Designing an antibody Fv against an Actinomadura pyrophosphohydrolase

How does an antibody grip a surface crowded with charges that water already solvates well? This site on a pyrophosphohydrolase from Actinomadura mixes acidic and basic side chains with small helical alanines and glycine-containing loop backbone. Any polar group that a binder buries there gives up water and needs something in return.

Target sequence: MNPLREHASLRDIQDYVAKLEAERGFEGRPATAQCLKLVEEIGEVCRAVAKLEGQPEDPQGRVNDLGEEAVDSLLMLVAVVNRYDIDLEDAFRRKEERNNRRVWHRPGHVQQSVQQ

Starting design: VH: DVQLQESGPSLVKPSQTLSLTCSVTGDSVTSRRRSWIRKFPGNRLEYMGYVWLRDFVNYNPSLKSRISITRDTSKNQYYLDLNSVTTEDTATYYCANRNVEYWGQGTLVTVSA VL: DIVLTQSPATLSVTPGNSVSLSCRASQSVDTVLHWYQQKSHESPRLLIKAASTLVSGIPSRFSGSGSGTDFTLSINSVETEDFGMYFCQQSWIFPFTFGGGTKLEIK

Modelled complex:
Amino acid sequence: MNPLREHASLRDIQDYVAKLEAERGFEGRPATAQCLKLVEEIGEVCRAVAKLEGQPEDPQGRVNDLGEEAVDSLLMLVAVVNRYDIDLEDAFRRKEERNNRRVWHRPGHVQQSVQQ
Amino acid sequence: DVQLQESGPSLVKPSQTLSLTCSVTGDSVTSRRRSWIRKFPGNRLEYMGYVWLRDFVNYNPSLKSRISITRDTSKNQYYLDLNSVTTEDTATYYCANRNVEYWGQGTLVTVSA
Amino acid sequence: DIVLTQSPATLSVTPGNSVSLSCRASQSVDTVLHWYQQKSHESPRLLIKAASTLVSGIPSRFSGSGSGTDFTLSINSVETEDFGMYFCQQSWIFPFTFGGGTKLEIK
């Protein structure tokens, strides 16, 4: 595997994961299998956060790096969306355009709306 | 609807490069992994490879040093180049999505002196 | 490469009868096997994906079953428009491969 380029885009990460899975022979694994692994990795993120927020260290356990667990979760999420040929950058832009049309209500605030 | 249309020469001489174009309408060329598949005389099908979002392509190892699949997003097209062809490369060539839900109509390429 | 062996090579049937087409893989492909129909002078058409999932718009007389190495396409009450070639394809391990086909013809 060539290393991920510096200043990588979402599309660069999707390309990297697609290559990673093809080289490792995982390309044919169903999305449901990768979803189960994703849930496992999210659990590890949560465990790492709990340890950082003051839960006692297990003297026999290892402290997982939150950054490493976050990367594992990202890789699994990308593996899932790649199976459906979802362009994450495009999906992100479309979703955030919809979110930006939401009406926000605060005391004394004028409602803001954006073009559709 | 999504439509895929192959174009290119119908006759190629041995040792030359076979070059085909797939024109995509109704969808972006980058919205799906785009593939080339060929059907030999006698009904044998071969999955040649695919291209998608960036630089990654995946090629059938039987073709590895001879095949190139590329795309041009401004023309909404993708391409097959197969180098050093022989009469064994005579086939009907199809463009398709990676999941192969949509196929082009196919173009017969004959390799003959 | 994973070899897919389809049998029989040719299957003759009277319209209204039911048939089953076999696809056997040289090693497990889990459930990641698909079925295509190709009629004369047409491009292939996806019928069944992932062993048993009927594609939208395909008549319910088509069904698929199997996992691992043994897969079956069934056509309940064959109609005259069903005659043609049928191919199985695996996308479990690259390179993806196709079976040699079964020709379904009128008896």

All structures and outcomes here are computed, and none rests on a binding measurement. Binder residues carry HC or LC for heavy or light chain, unprefixed residues belong to the target, and numbering is sequential along each chain. Each mutant is made from and compared with the working design, the best so far, and its substitutions carry forward only if it does better.

Does the HC R54H, HC R98F mutant hold the target as well as the starting design?

Result: Yes, it is predicted to hold even better, and it becomes the working design. HC H54 trades a hydrogen bond to S9 and a salt bridge with D12 for a hydrogen bond to D15, still lying against R11. HC F98 gives up the E27 salt bridge but covers both E27 and G28. Neutral rings may be cheaper to bury here than arginines, though neither substitution is tested alone.

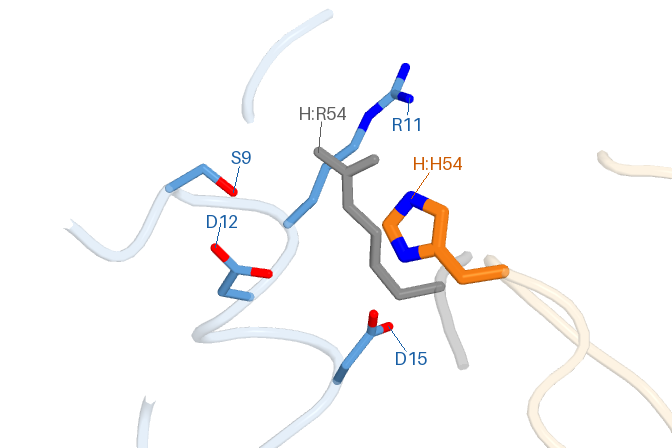
HC R54H near S9, R11, D12 and D15, with the old side chain gray, the new one orange and target residues blue. These views use one predicted model apiece and draw its polar contacts as dashes; the text counts only contacts that most of the models share.

Would HC V100L with LC I93L hurt how this binder sticks?

Result: No, it should actually help, and both are kept. HC position 100 makes no lasting target contact either way. LC I93 only grazes G25 and R29, whereas LC L93 settles against G25 and F26, perhaps because leucine branches farther from the backbone.

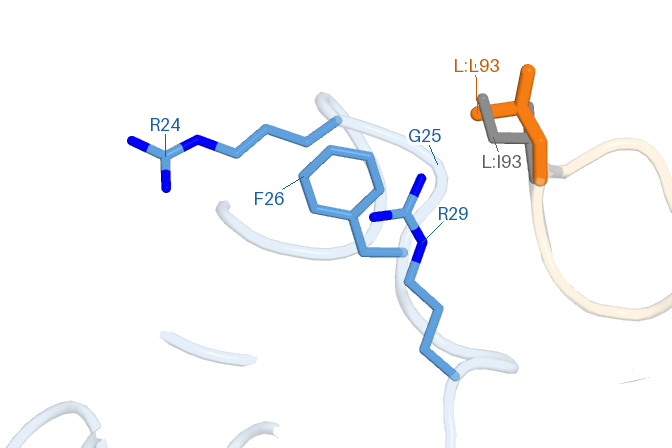
LC I93L beside R24, G25, F26 and R29.

Up, down or flat: how does HC S31P with HC W52M affect binding?

Result: Up, by a large predicted margin, and both join the working design. HC P31 rests on Y84, where serine merely brushes D85. HC M52 keeps tryptophan's contacts with A18 and N82 but releases D85, which gains a hydrogen bond from the HC L53 backbone and loses its salt bridge with HC R33. The slimmer methionine may let the loop seat differently.

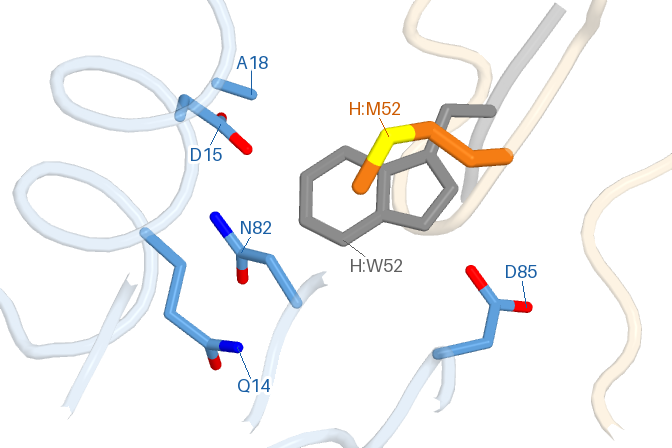
HC W52M among Q14, D15, A18, N82 and D85.

Does the HC F98R, LC L93I mutant hold on as well as before?

Result: No, its predicted hold is far weaker. Arginine at HC 98 leaves E27 and G28 to bond with the R83 backbone, while LC I93 keeps F26 but loses G25. Both reversions uncover the same target loop, a plausible cause.

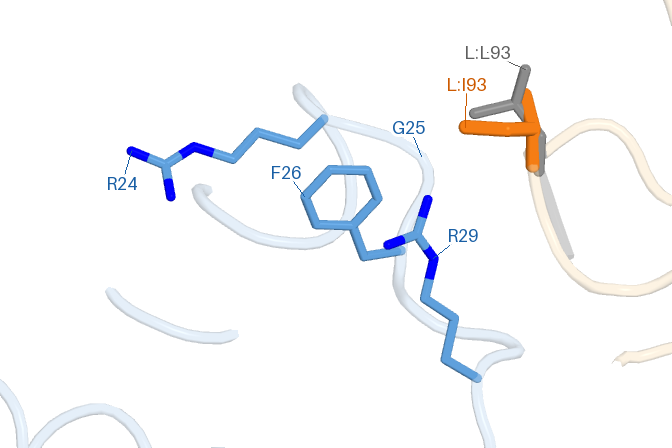
LC L93I beside R24, G25, F26 and R29.

Would HC R32Y with HC F56W hurt binding?

Result: Yes, it is predicted to hurt badly. HC position 32 shifts from D85 to Y84, while HC W56 covers A18, K19 and A22 just as phenylalanine does. Losing a positive charge near D85 may matter, as may the lost contact between HC N58 and A22.

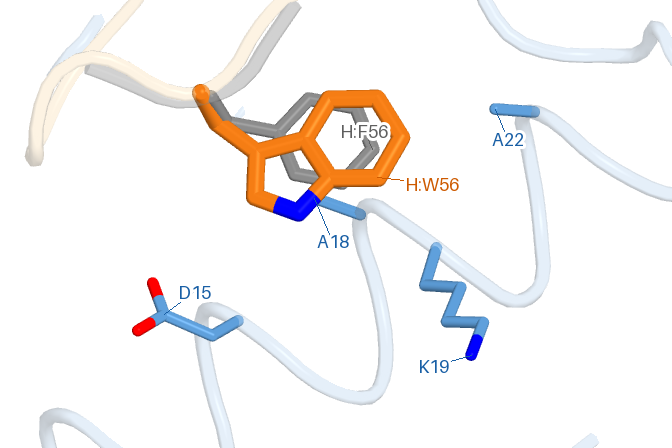
HC F56W with D15, A18, K19 and A22.

Up, down or flat: what does HC M52W with LC L93I do?

Result: Down, steeply, in the prediction. Tryptophan touches D85 again and HC R33 regains its salt bridge there, but D85 loses its links to the HC L53 backbone and framework residue HC R71. LC I93 also lets go of F26, so either reversion could be responsible.

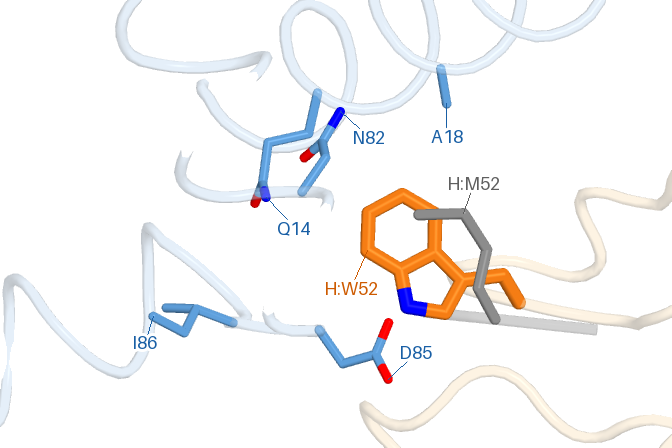
HC M52W among Q14, A18, N82, D85 and I86.

Does the HC N58F, LC W92D mutant keep its grip?

Result: No, it is predicted to bind far less well. Phenylalanine cannot replace the hydrogen bond from HC N58 to E27, and aspartate lacks the broad ring that LC W92 lays against R29. The mutant cannot be placed reliably on the target, so its new contacts are unknown.

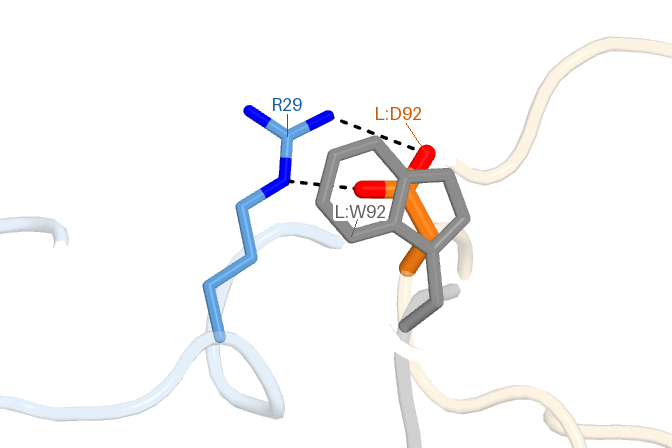
LC W92D with R29.

Would HC P31N with LC S91R hurt the interaction?

Result: Yes, a large loss is expected. Proline's packing on Y84 gives way to a glancing contact with D85. LC R91 only skims G28 and R29, whereas serine sits against G28, and HC F98 loses G28 too. Arginine may be too long for this spot.

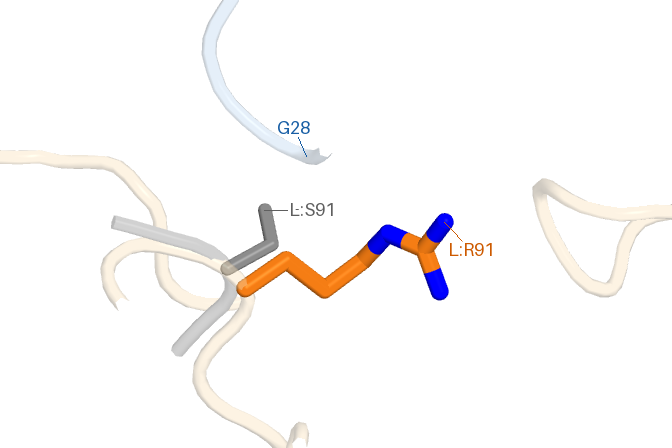
LC S91R with G28.

Up, down or flat: where does HC H54Y with LC W92E take binding?

Result: Far down, as modelled. The substitutions remove the histidine that bonds to D15 and the tryptophan that covers R29. No trustworthy bound arrangement emerges, so new contacts cannot explain the drop.

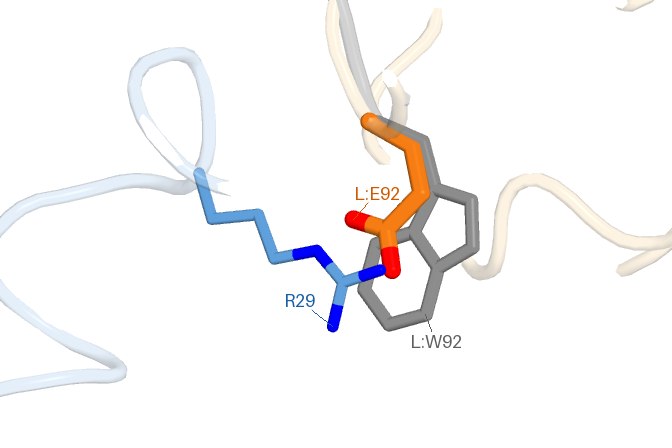
LC W92E with R29, the mutant laid onto the earlier design's pose.

Does the HC Y50G, HC L53E mutant hold the target as well?

Result: No, its computed hold is much poorer. Glycine forfeits tyrosine's hydrogen bond and packing with E27. HC E53 loses leucine's backbone bond to D85 and its contact with D87, and puts a negative charge near D85, which probably repels it.

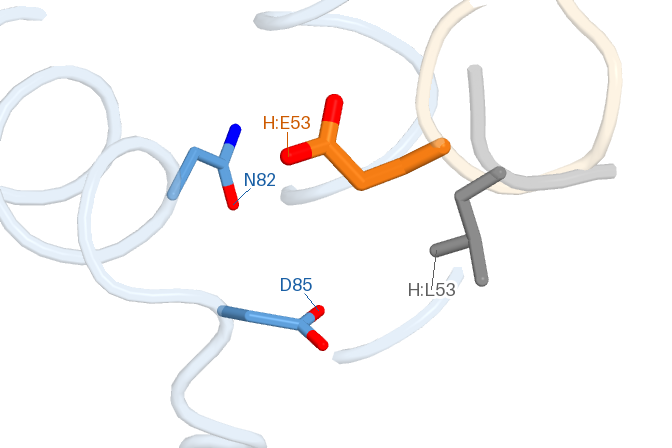
HC L53E near N82 and D85, the old binder laid onto the new pose.

Would HC Y50M with LC F94Y hurt how the binder sticks?

Result: Yes, the predicted harm is large. Methionine still touches E27 but has no hydroxyl to bond with it. LC Y94 keeps the backbone bond to G25 yet loses E27, and HC M52 leaves A18 and N82. Poorer accommodation of E27 is a likely contributor.

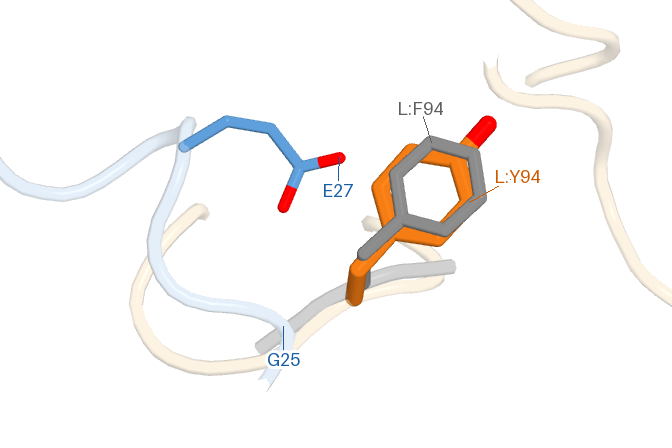
LC F94Y with G25 and E27.

Up, down or flat: how does HC R33N with HC L53I affect binding?

Result: Down, with a large predicted loss. HC N33 retains the bond to the R83 backbone but not arginine's packing on R83 and D85. HC I53 keeps leucine's contacts and adds packing on N82, D85 and I86. The contacts alone do not explain this, though removing positive charge near D85 may be costly.

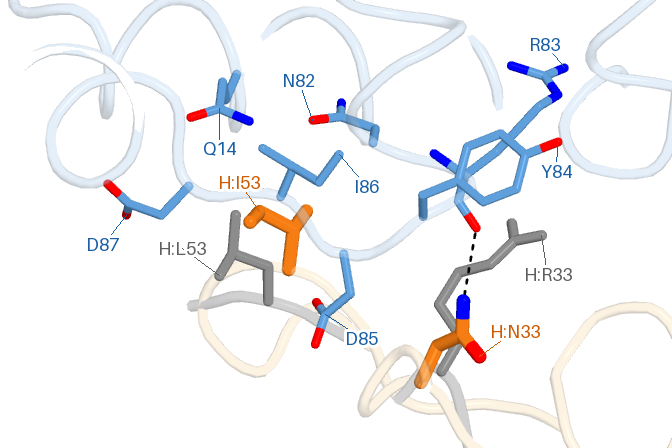
HC L53I and HC R33N with Q14 and the stretch from N82 to D87.

Does the HC H54W, HC N58Y mutant hold on as firmly?

Result: No, it is expected to hold far less well. Bulky rings replace the smaller hydrogen-bonding partners of D15 and E27. Crowding is possible, but the modelled complex is too uncertain to show it.

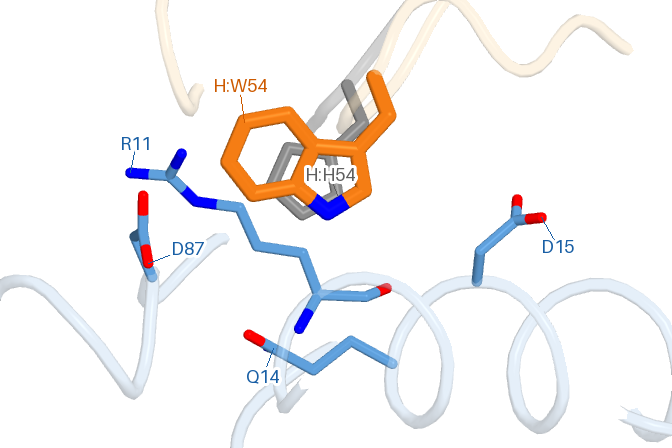
HC H54W with R11, Q14, D15 and D87.

Would HC N58R with LC V32T hurt binding?

Result: Yes, severely, by prediction. HC R58 turns asparagine's hydrogen bond with E27 into a salt bridge, but HC F98 loses E27 and HC F56 loses A22. LC T32 gives up valine's packing on P30. The new charge pair apparently cannot repay the lost packing.

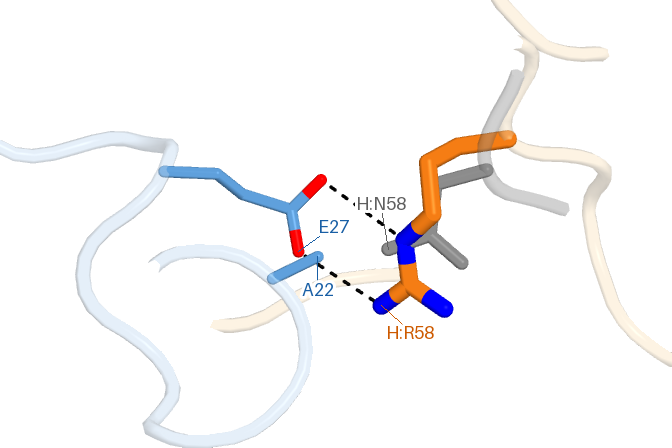
HC N58R with A22 and E27.

Up, down or flat: what does HC L53S with LC F96W do?

Result: Sharply down, as computed. HC S53 loses leucine's links to D85 and D87 and scarcely reaches D15, and the HC R71 salt bridge with D85 disappears. LC W96 keeps G28 but not E27. The hold on both target loops seems to loosen.

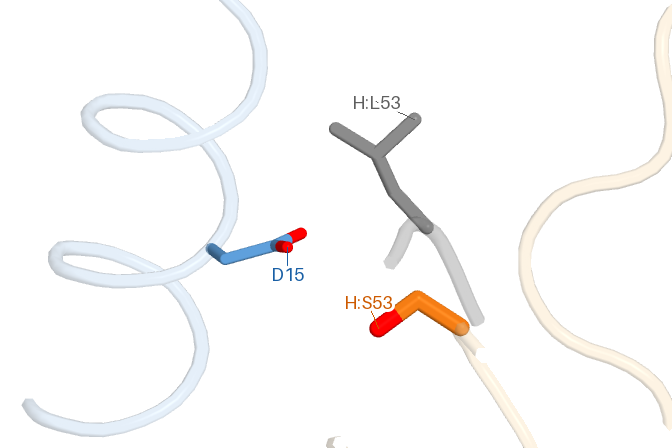
HC L53S near D15, the old binder laid onto the new pose.

Does the HC F56P, LC S91F mutant still hold on as well?

Result: No, predicted binding is far weaker. Phenylalanine at HC 56 spans A18, K19 and A22, whereas proline just grazes K19. The neighboring bonds to D15 and D85 also vanish, suggesting a shifted binder loop. LC F91 touches G28 as serine does.

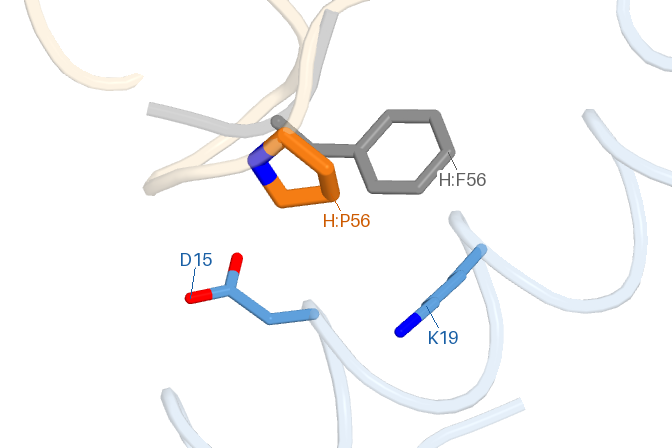
HC F56P near D15 and K19, the old binder laid onto the new pose.

Would HC H54W with LC F94T hurt the interaction?

Result: Yes, it is predicted to hurt. HC W54 keeps R11 and reaches Q14 and D87 but drops the D15 hydrogen bond. LC T94 preserves the backbone bond to G25, while both it and LC F96 lose E27. Either loss could account for the decline.

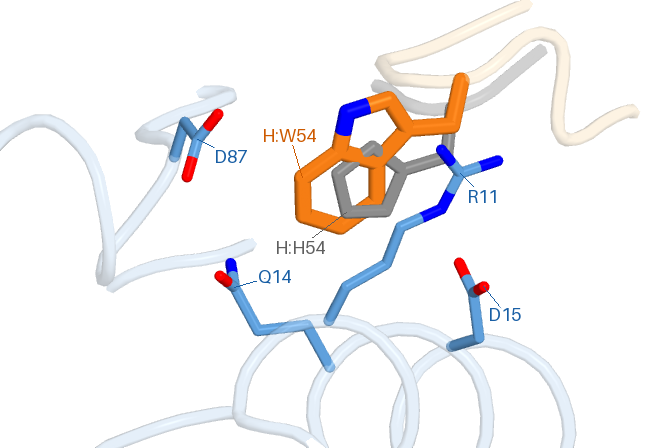
HC H54W among R11, Q14, D15 and D87.

Up, down or flat: how does HC V57T with HC F98K affect binding?

Result: Down, in the prediction. HC position 57 has no stable contact before or after. Lysine abandons phenylalanine's place on E27 and G28 and hardly meets R83 and Y84. As with arginine, a flexible cation seems to suit this position less than a flat ring.

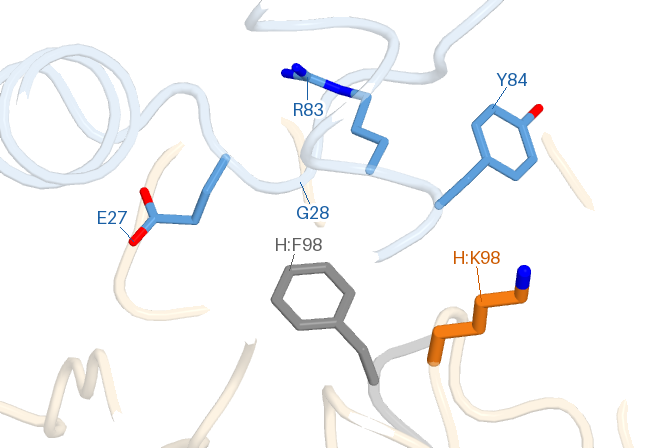
HC F98K with E27, G28, R83 and Y84.

The best design overall carries HC S31P, HC W52M, HC R54H, HC R98F, HC V100L and LC I93L. It is predicted to bind far better than the start, with a confidently modelled interface.

Final design: VH: DVQLQESGPSLVKPSQTLSLTCSVTGDSVTPRRRSWIRKFPGNRLEYMGYVMLHDFVNYNPSLKSRISITRDTSKNQYYLDLNSVTTEDTATYYCANFNLEYWGQGTLVTVSA VL: DIVLTQSPATLSVTPGNSVSLSCRASQSVDTVLHWYQQKSHESPRLLIKAASTLVSGIPSRFSGSGSGTDFTLSINSVETEDFGMYFCQQSWLFPFTFGGGTKLEIK

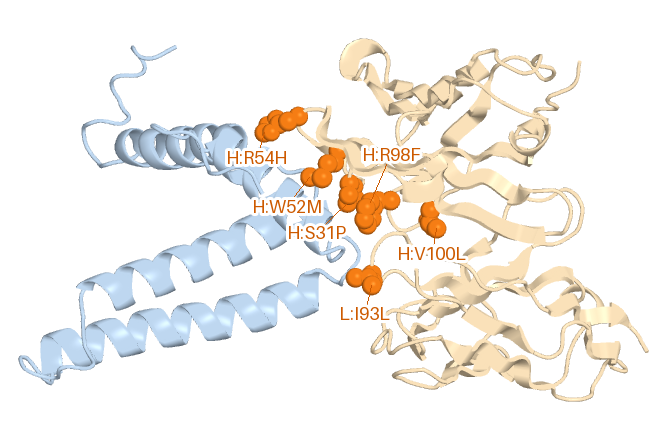
The final complex, target pale blue and binder pale orange, with side chains that differ from the start as orange spheres.

The predictions favor a binder that wraps the target loop from G25 to P30 in uncharged side chains. HC Y50 and HC N58 supply hydrogen bonds to E27, while the rings of HC F98, LC F94 and LC F96 surround it. Leucine at LC 93 covers G25 and F26, small LC S91 fits against G28, LC W92 covers R29, and LC V32 meets P30.

On the helices, they favor histidine at HC 54 for D15, flexible methionine at HC 52 for A18 and N82, and phenylalanine at HC 56 across A18, K19 and A22. HC P31 rests on Y84, and D85 is served by the HC L53 backbone and arginines at HC 32, 33 and 71.

They disfavor cations at HC 98, acids at LC 92 or HC 53, larger residues at HC 54, HC 58 or LC 91, and salt bridges gained at the expense of packing. Because every mutant pairs two substitutions, each preference at a single position remains an inference.